# Reshaping a minibinder against a DUF3489 domain

The site on this DUF3489 domain-containing protein from Alphaproteobacteria posed a mixed chemical problem. A loop tryptophan offered a broad aromatic surface, but the neighbouring helical stretch presented mostly small or polar residues, along with positively charged lysine and arginine. A binder had to cover the nonpolar surface while compensating the polar groups for any water it displaced.

Target sequence: MATSPNTAPKSSASPGSKLGQIIRLLQRTKGATIDDLVDATGWQPHSVRGAISGQLKKRHGLDVTATNDETRGRVYRLPKKAKTGGAK

Starting minibinder, 92 residues: SAEKVEAALYALGDYYLELPDQGPLAQYILGINGYILEKMTEKEIEEILSLSDEEIKETFKKVAEKSEEFSSEIALRAIDIFADQIVSMLNQ

Folding the sequences together gives this model.
């Protein structure tokens, strides 16, 4: 059973898993759109949305945020909690 | 408590996430699983434990049917499979 840094879930989000791929993309400074996540996972949008809301936000308690970008549309991010914008 | 039902929901999601490949039906089950977790309050989830197997299945169907993404025939089949699997896990 893989253990990961405090920002990654435990077993189902191992580095080679689809959920792990989603987390890594969300942790990028630029975040990810649903289309980015669909491309990375090969999943349909409803599966990607379900993974964000059910697995990341609910199961693992991760603070996934979304902002509107004029060029990219809805951009999802997972803040690098202890190391990024949390100081303030 | 809600934790027992949530554990079943999480375990089912884990099962489908860890398959080597997710076909269309498995993807719908994952989507429904996440949608249920998003839409049901913790109180509603806790109340699942006081329902009959049939009532549990009906409750999940009603929640999933609120989404336009889950109205196709394959999605309806996925809802049935999802509900049966959760009920089976709760009865263990």
């Amino acid at each position: 059973m893989a253990t990961s840094p405090n920002t990654a879930p435990k077993s189902s989000a191992s580095p080679g898993s689809k959920l792990g791929q989603i987390i890594r993309l969300l942790q990028r400074t630029k975040g990810a759109t649903i289309d980015d996540l669909v491309d990375a996972t090969g999943w349909q949008p409803h599966s990607v949305r379900g993974a964000i809301s059910g697995q990341l936000k609910k199961r693992h308690g991760l603070d996934v945020t979304a902002t509107n970008d004029e060029t990219r549309g809805r951009v999802y991010r997972l803040p690098k909690k202890a190391k990024t914008g949390g100081a303030k | 408590s809600a934790e027992k039902v949530e554990a079943a929901l999480y375990a089912l999601g884990d099962y489908y996430l860890e398959l080597p490949d997710q076909g269309p039906l498995a993807q719908y089950i994952l989507g429904i699983n996440g949608y249920i977790l998003e839409k049901m309050t913790e109180k509603e989830i806790e109340e699942i434990l006081s329902l009959s197997d049939e009532e549990i299945k009906e409750t999940f169907k009603k929640v999933a049917e609120k989404s336009e993404e889950f109205s196709s025939e394959i999605a309806l089949r996925a809802i049935d499979i999802f509900a049966d699997q959760i009920v089976s896990m709760l009865n263990q």

All structures and outcomes here are predictions from a structural model, plausible but unconfirmed by measurement. A script chose the swaps, and each mutant was compared with the template, meaning the best design up to that point.

## Helix 1 and the basic patch

The first mutant, G13A/D14S/L37F, underperformed the starting template in silico by a wide margin. Binder D14 had formed a salt bridge with target R59, and G13 had grazed target Q55. On helix 2, L37 had rested against target G54 and K58, with its backbone hydrogen-bonded to that lysine. The mutant could not be placed reliably on the target. Lost charge pairing and added bulk were both plausible causes, but they could not be separated.

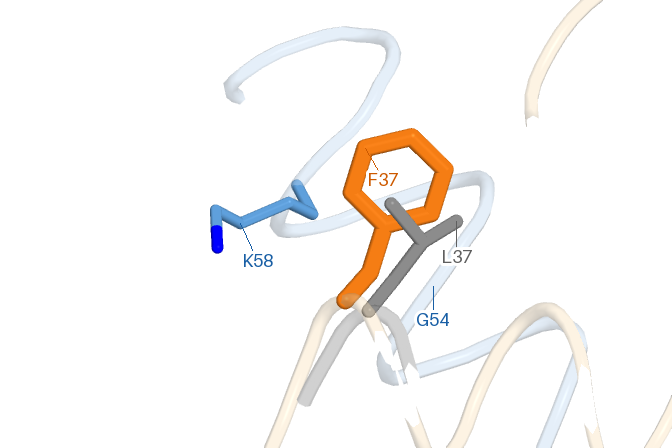
L37F laid onto the template's pose near target G54 and K58, with the old side chain gray, the new one orange and the target residues blue. In every panel, a dashed line is a polar contact in that particular model; the discussion ignores those that don't recur across predictions.

Y10D, a single swap in helix 1, heavily underperformed in silico. The tyrosine had lain against target K58 and R59, and without it no dependable pose emerged. An aspartate might seem a natural partner for basic residues, but lysine and arginine also have long hydrocarbon stems. These probably suited a broad ring better than a short carboxylate.

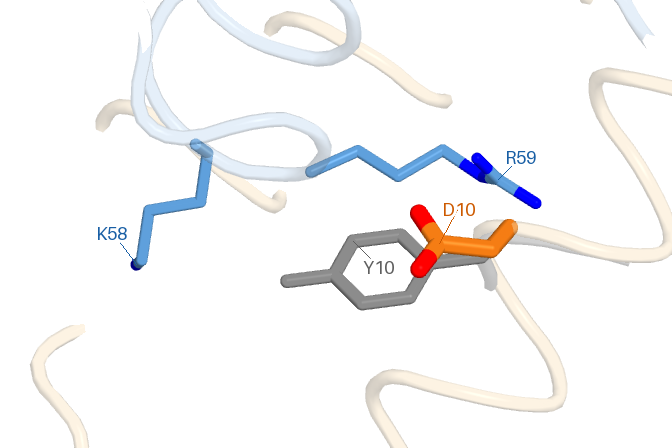
Y10D overlaid on the template's pose, beside target K58 and R59.

With L17V, the binder outperformed the template in silico. Valine touched target W43 and Q55 from helix 1, just as leucine had, while the backbone hydrogen bond from binder L37 to target K58 disappeared. A more compact side chain may have fitted better beside the tryptophan, though the contacts did not explain the gain. This mutant became the template.

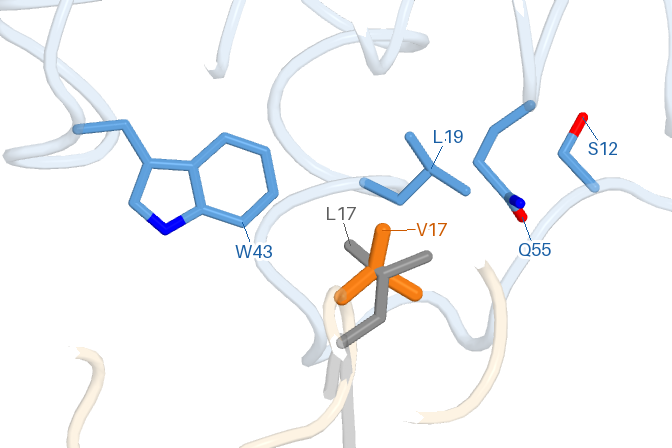
L17V among target S12, L19, W43 and Q55.

## Around the tryptophan loop

G13L/E18H/Q27N underperformed severely in silico. Binder G13 and E18 had only brushed target Q55 and S17, respectively. Q27, on helix 2, had been much more engaged: it lay against target W43 and Q44, hydrogen-bonded to the Q44 backbone, and used its own backbone to bond with target H46 and S47. The mutant had no trustworthy pose. Asparagine may have been too short to stand in for glutamine, or leucine too large for the glycine's space.

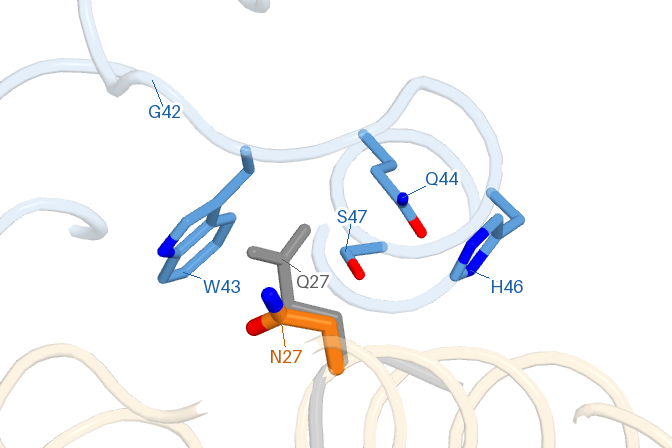
Q27N superimposed on the template's pose, with target G42, W43, Q44, H46 and S47.

The Q22S/G31F/E38H mutant also greatly underperformed in silico. In the template, loop residue Q22 had skimmed target W43, E38 had leaned on target S53, and G31 had sat just within reach of target H46, S47 and G50. The mutant's placement was uncertain. A phenyl ring at position 31 could have obstructed the close approach of helix 2, although that swap was never tested alone.

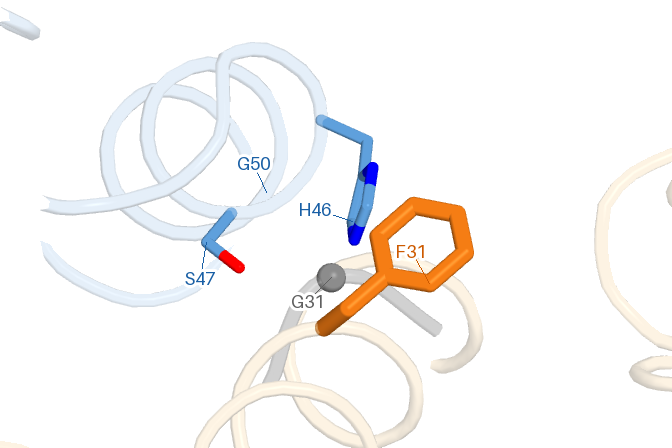
G31F facing target H46, S47 and G50.

E18N/L30I/S88E outperformed the template in silico. Binder N18 settled against target S12, whereas glutamate had only grazed target S17. On helix 2, I30 kept leucine's contact with target W43 and added target S47, which binder Q27 now also packed against. Position 88, on helix 5, made no lasting target contact before or after. Closer packing around the loop was a reasonable explanation, but no single swap could be credited. All three were carried into the new template.

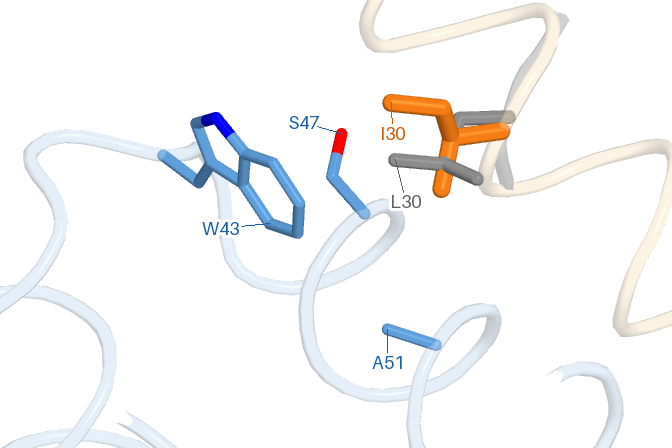
L30I next to target W43, S47 and A51.

Q22M underperformed in silico. In this template, the binder's loop glutamine both touched target W43 and hydrogen-bonded to it, and methionine preserved only the packing. Contacts appeared elsewhere, including a hydrogen bond from binder Q27 to target S47 and packing of binder I30 against target A51. They apparently did not make up for the lost polar interaction.

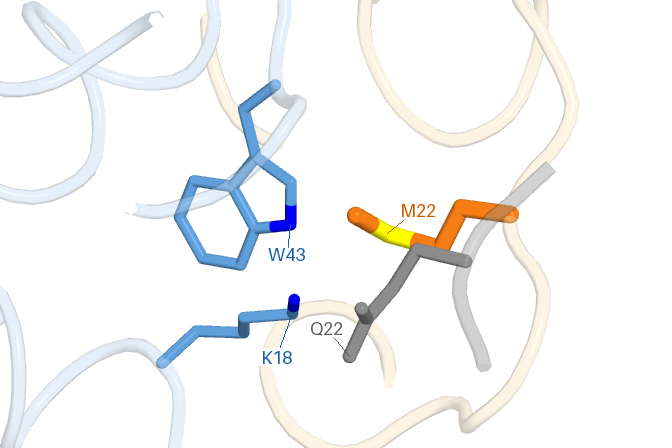
Q22M beside target K18 and W43.

## Along the target's helical face

For L37Y/E69K/F70Y, the underperformance in silico was large. Binder Y37 reached target K58 as well as G54, but the swapped loop residues largely disengaged. E69 had formed a salt bridge with target R49, and both E69 and F70 had pressed against target H46. K69 and Y70 scarcely met the histidine, and the bridge was gone. Reversing a charge next to an arginine was a likely contributor, though it was not isolated.

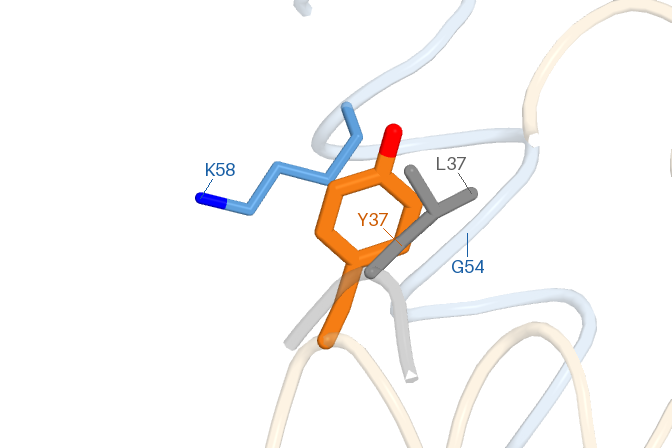
L37Y alongside target G54 and K58.

Y10F/D14Y/G34S substantially underperformed the template in silico, and no reliable complex was predicted. The swaps removed the hydroxyl from the binder ring beside target K58 and R59, and the carboxylate that paired with R59. They also added a side chain where the backbone of binder G34 had hydrogen-bonded to target S53. Any of these could have disturbed the fit.

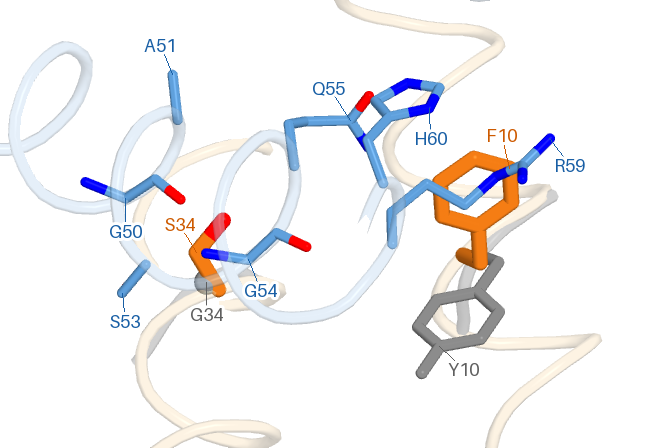
Y10F and G34S laid onto the template's pose, near target residues including S53, G54, Q55 and R59.

In silico, G13Y/D14Q/F70L underperformed by a long way. Its pose was unresolved, so only the old contacts offered clues. Tyrosine demanded room where glycine had grazed target Q55, glutamine could not form the salt bridge to target R59, and leucine replaced a ring that had rested on target H46. Their individual costs remained unknown.

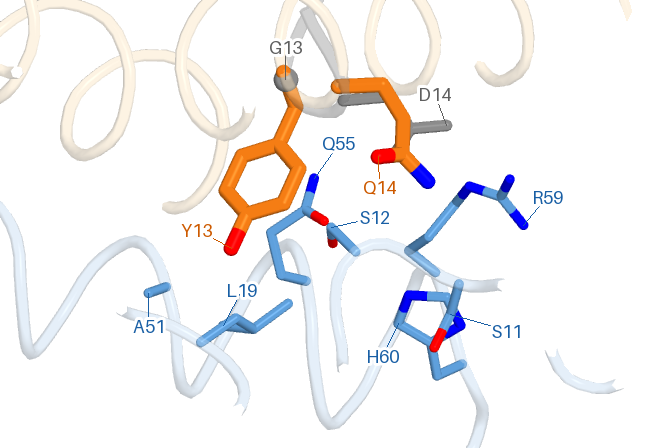
G13Y and D14Q overlaid on the template's pose, with target residues including S12, A51, Q55 and R59.

D14T/Q27I/Y28Q sharply underperformed in silico and likewise lacked a credible pose. The binder gave up the acid facing target R59, the amide that bonded to the target Q44 backbone, and the ring against target H46. Weakening separate parts of the interface at once probably left too little to define an orientation.

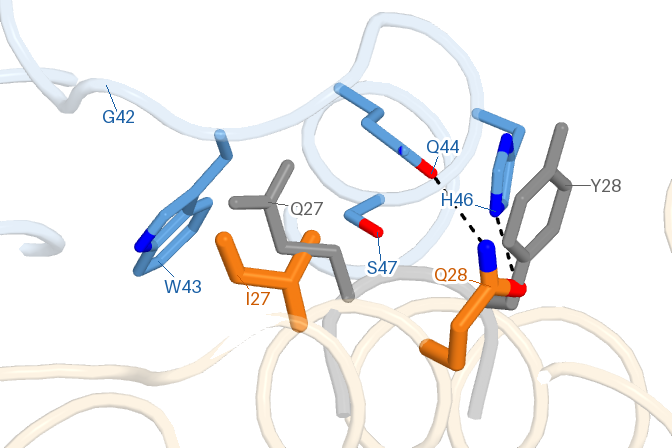
Q27I and Y28Q with target G42, W43, Q44, H46 and S47.

L37Q roughly matched the template in silico. Leucine had contacted target G54, whereas glutamine lay against target K58. Binder D14 gained a hydrogen bond to target Q55, and binder I30 reached target A51, but binder G34 and E38 lost their contacts with target S53. The gains and losses may have cancelled out. The template kept its leucine.

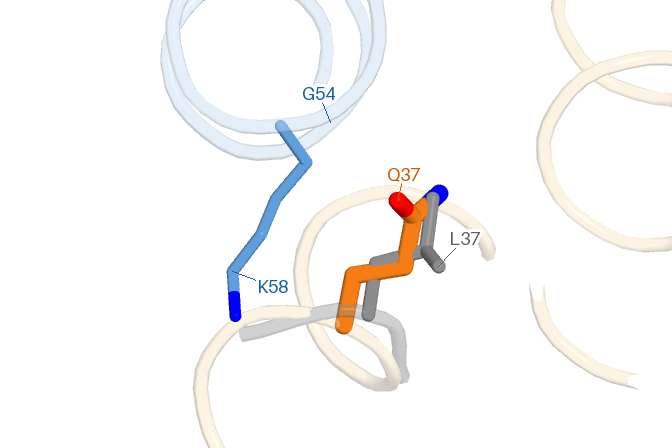
L37Q near target G54 and K58.

## The pocket and rim at target W43 and H46

The single swap I30F strongly underperformed in silico. Phenylalanine retained the contacts with target W43 and S47 and extended to A51 and Q55. However, binder Q22 lost its hydrogen bond to target W43, and binder Q27 no longer packed against target S47. The larger ring seemed to gain its extra contacts at the expense of its neighbours' fit.

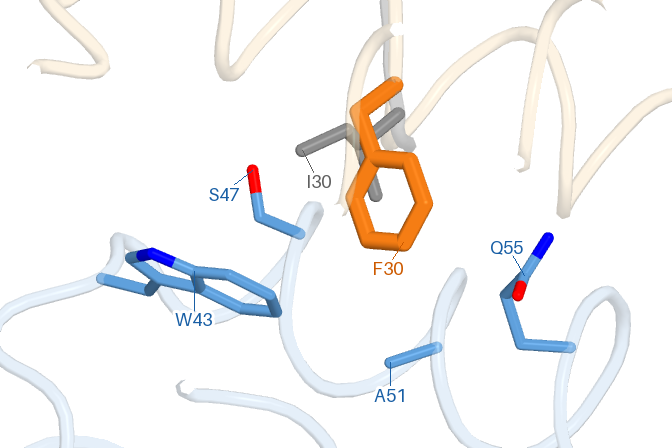
I30F among target W43, S47, A51 and Q55.

V17L/L19E/Y28F underperformed in silico by a large margin. Binder L17 still touched target W43 and Q55, F28 still met target H46, and loop position 19 remained without a stable target contact. Elsewhere, binder E69 lost its packing against target H46. These modest changes did not explain so large a drop. Restoring leucine probably contributed, given the earlier L17V result, but the new charge or missing hydroxyl could also have mattered.

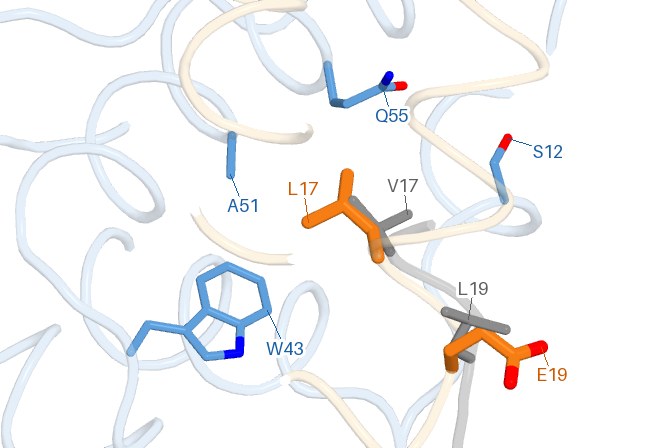
V17L and L19E with target S12, W43, A51 and Q55.

With Y10Q/Q27L/Y28L, the binder greatly underperformed in silico. Q10 kept contact with target R59 but not K58, and L28 stayed against target H46. L27 still packed against target W43 and S47 and made hydrogen bonds through its backbone, but its side chain could not bond to the target Q44 backbone. Losing that interaction, along with the aromatic surface at binder positions 10 and 28, plausibly accounted for the result.

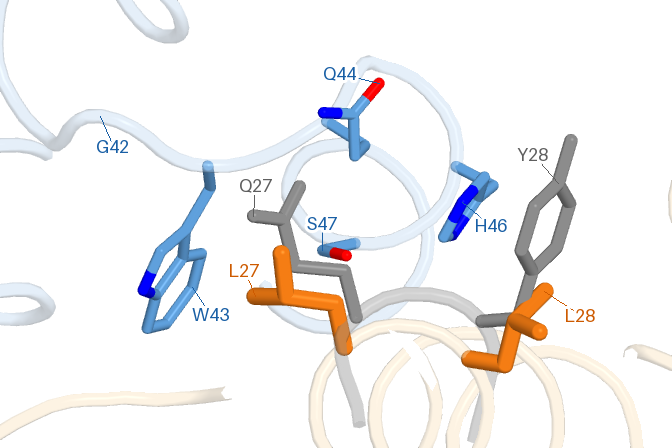
Q27L and Y28L beside target G42, W43, Q44, H46 and S47.

Q22F underperformed the template severely in silico. Phenylalanine made no persistent target contact, so both the packing and the hydrogen bond with target W43 were lost. Binder Q27 exchanged its packing against target S47 for a hydrogen bond. Together with the milder loss from methionine, which had kept the packing, this suggested that both of glutamine's roles mattered.

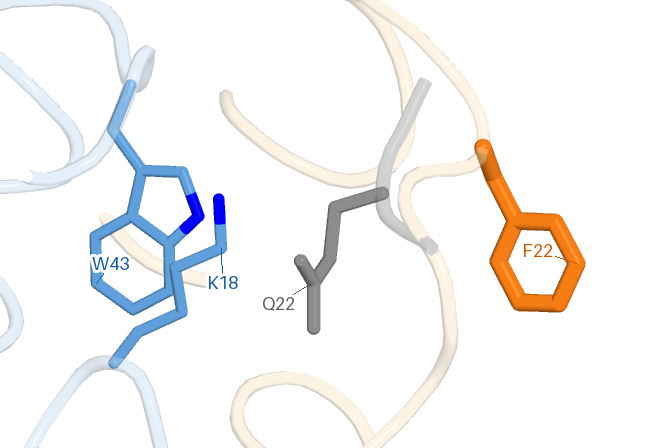
Q22F shown with target K18 and W43.

## The whole interface

The best design carried L17V/E18N/L30I/S88E. It far outperformed the starting minibinder in silico, and its interface was predicted with confidence.

Final sequence: SAEKVEAALYALGDYYVNLPDQGPLAQYIIGINGYILEKMTEKEIEEILSLSDEEIKETFKKVAEKSEEFSSEIALRAIDIFADQIVEMLNQ

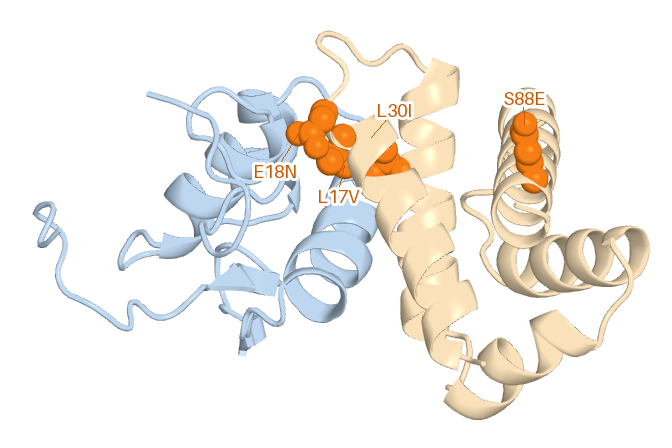
The final complex, with the target pale blue, the binder pale orange and the side chains that differ from the start as orange spheres.

Around target W43, the predictions favored compact, branched hydrophobic side chains, as in binder V17 and I30, bordered by glutamines. Binder Q22 hydrogen-bonded to the tryptophan, and Q27 to the adjacent target Q44 backbone. Binder N18 added contact with target S12, although its benefit was never separated from those of I30 and E88.

At the basic patch, the favored arrangement was an aromatic Y10 against target K58 and R59, with an acidic D14 paired to R59. Binder E69 similarly paired with target R49, while the rings of Y28 and F70 met target H46. Position 37 accepted either leucine or glutamine.

Single swaps argued most directly against aspartate at binder position 10, methionine or phenylalanine at 22, and phenylalanine at 30. Combined swaps gave more tentative support to keeping the acids at 14 and 69, the glutamine at 27, the rings at 28 and 70, and the glycines at 13, 31 and 34. Overall, the predictions favored a close fit that preserved polar partnerships over bulkier side chains that simply touched more of the target.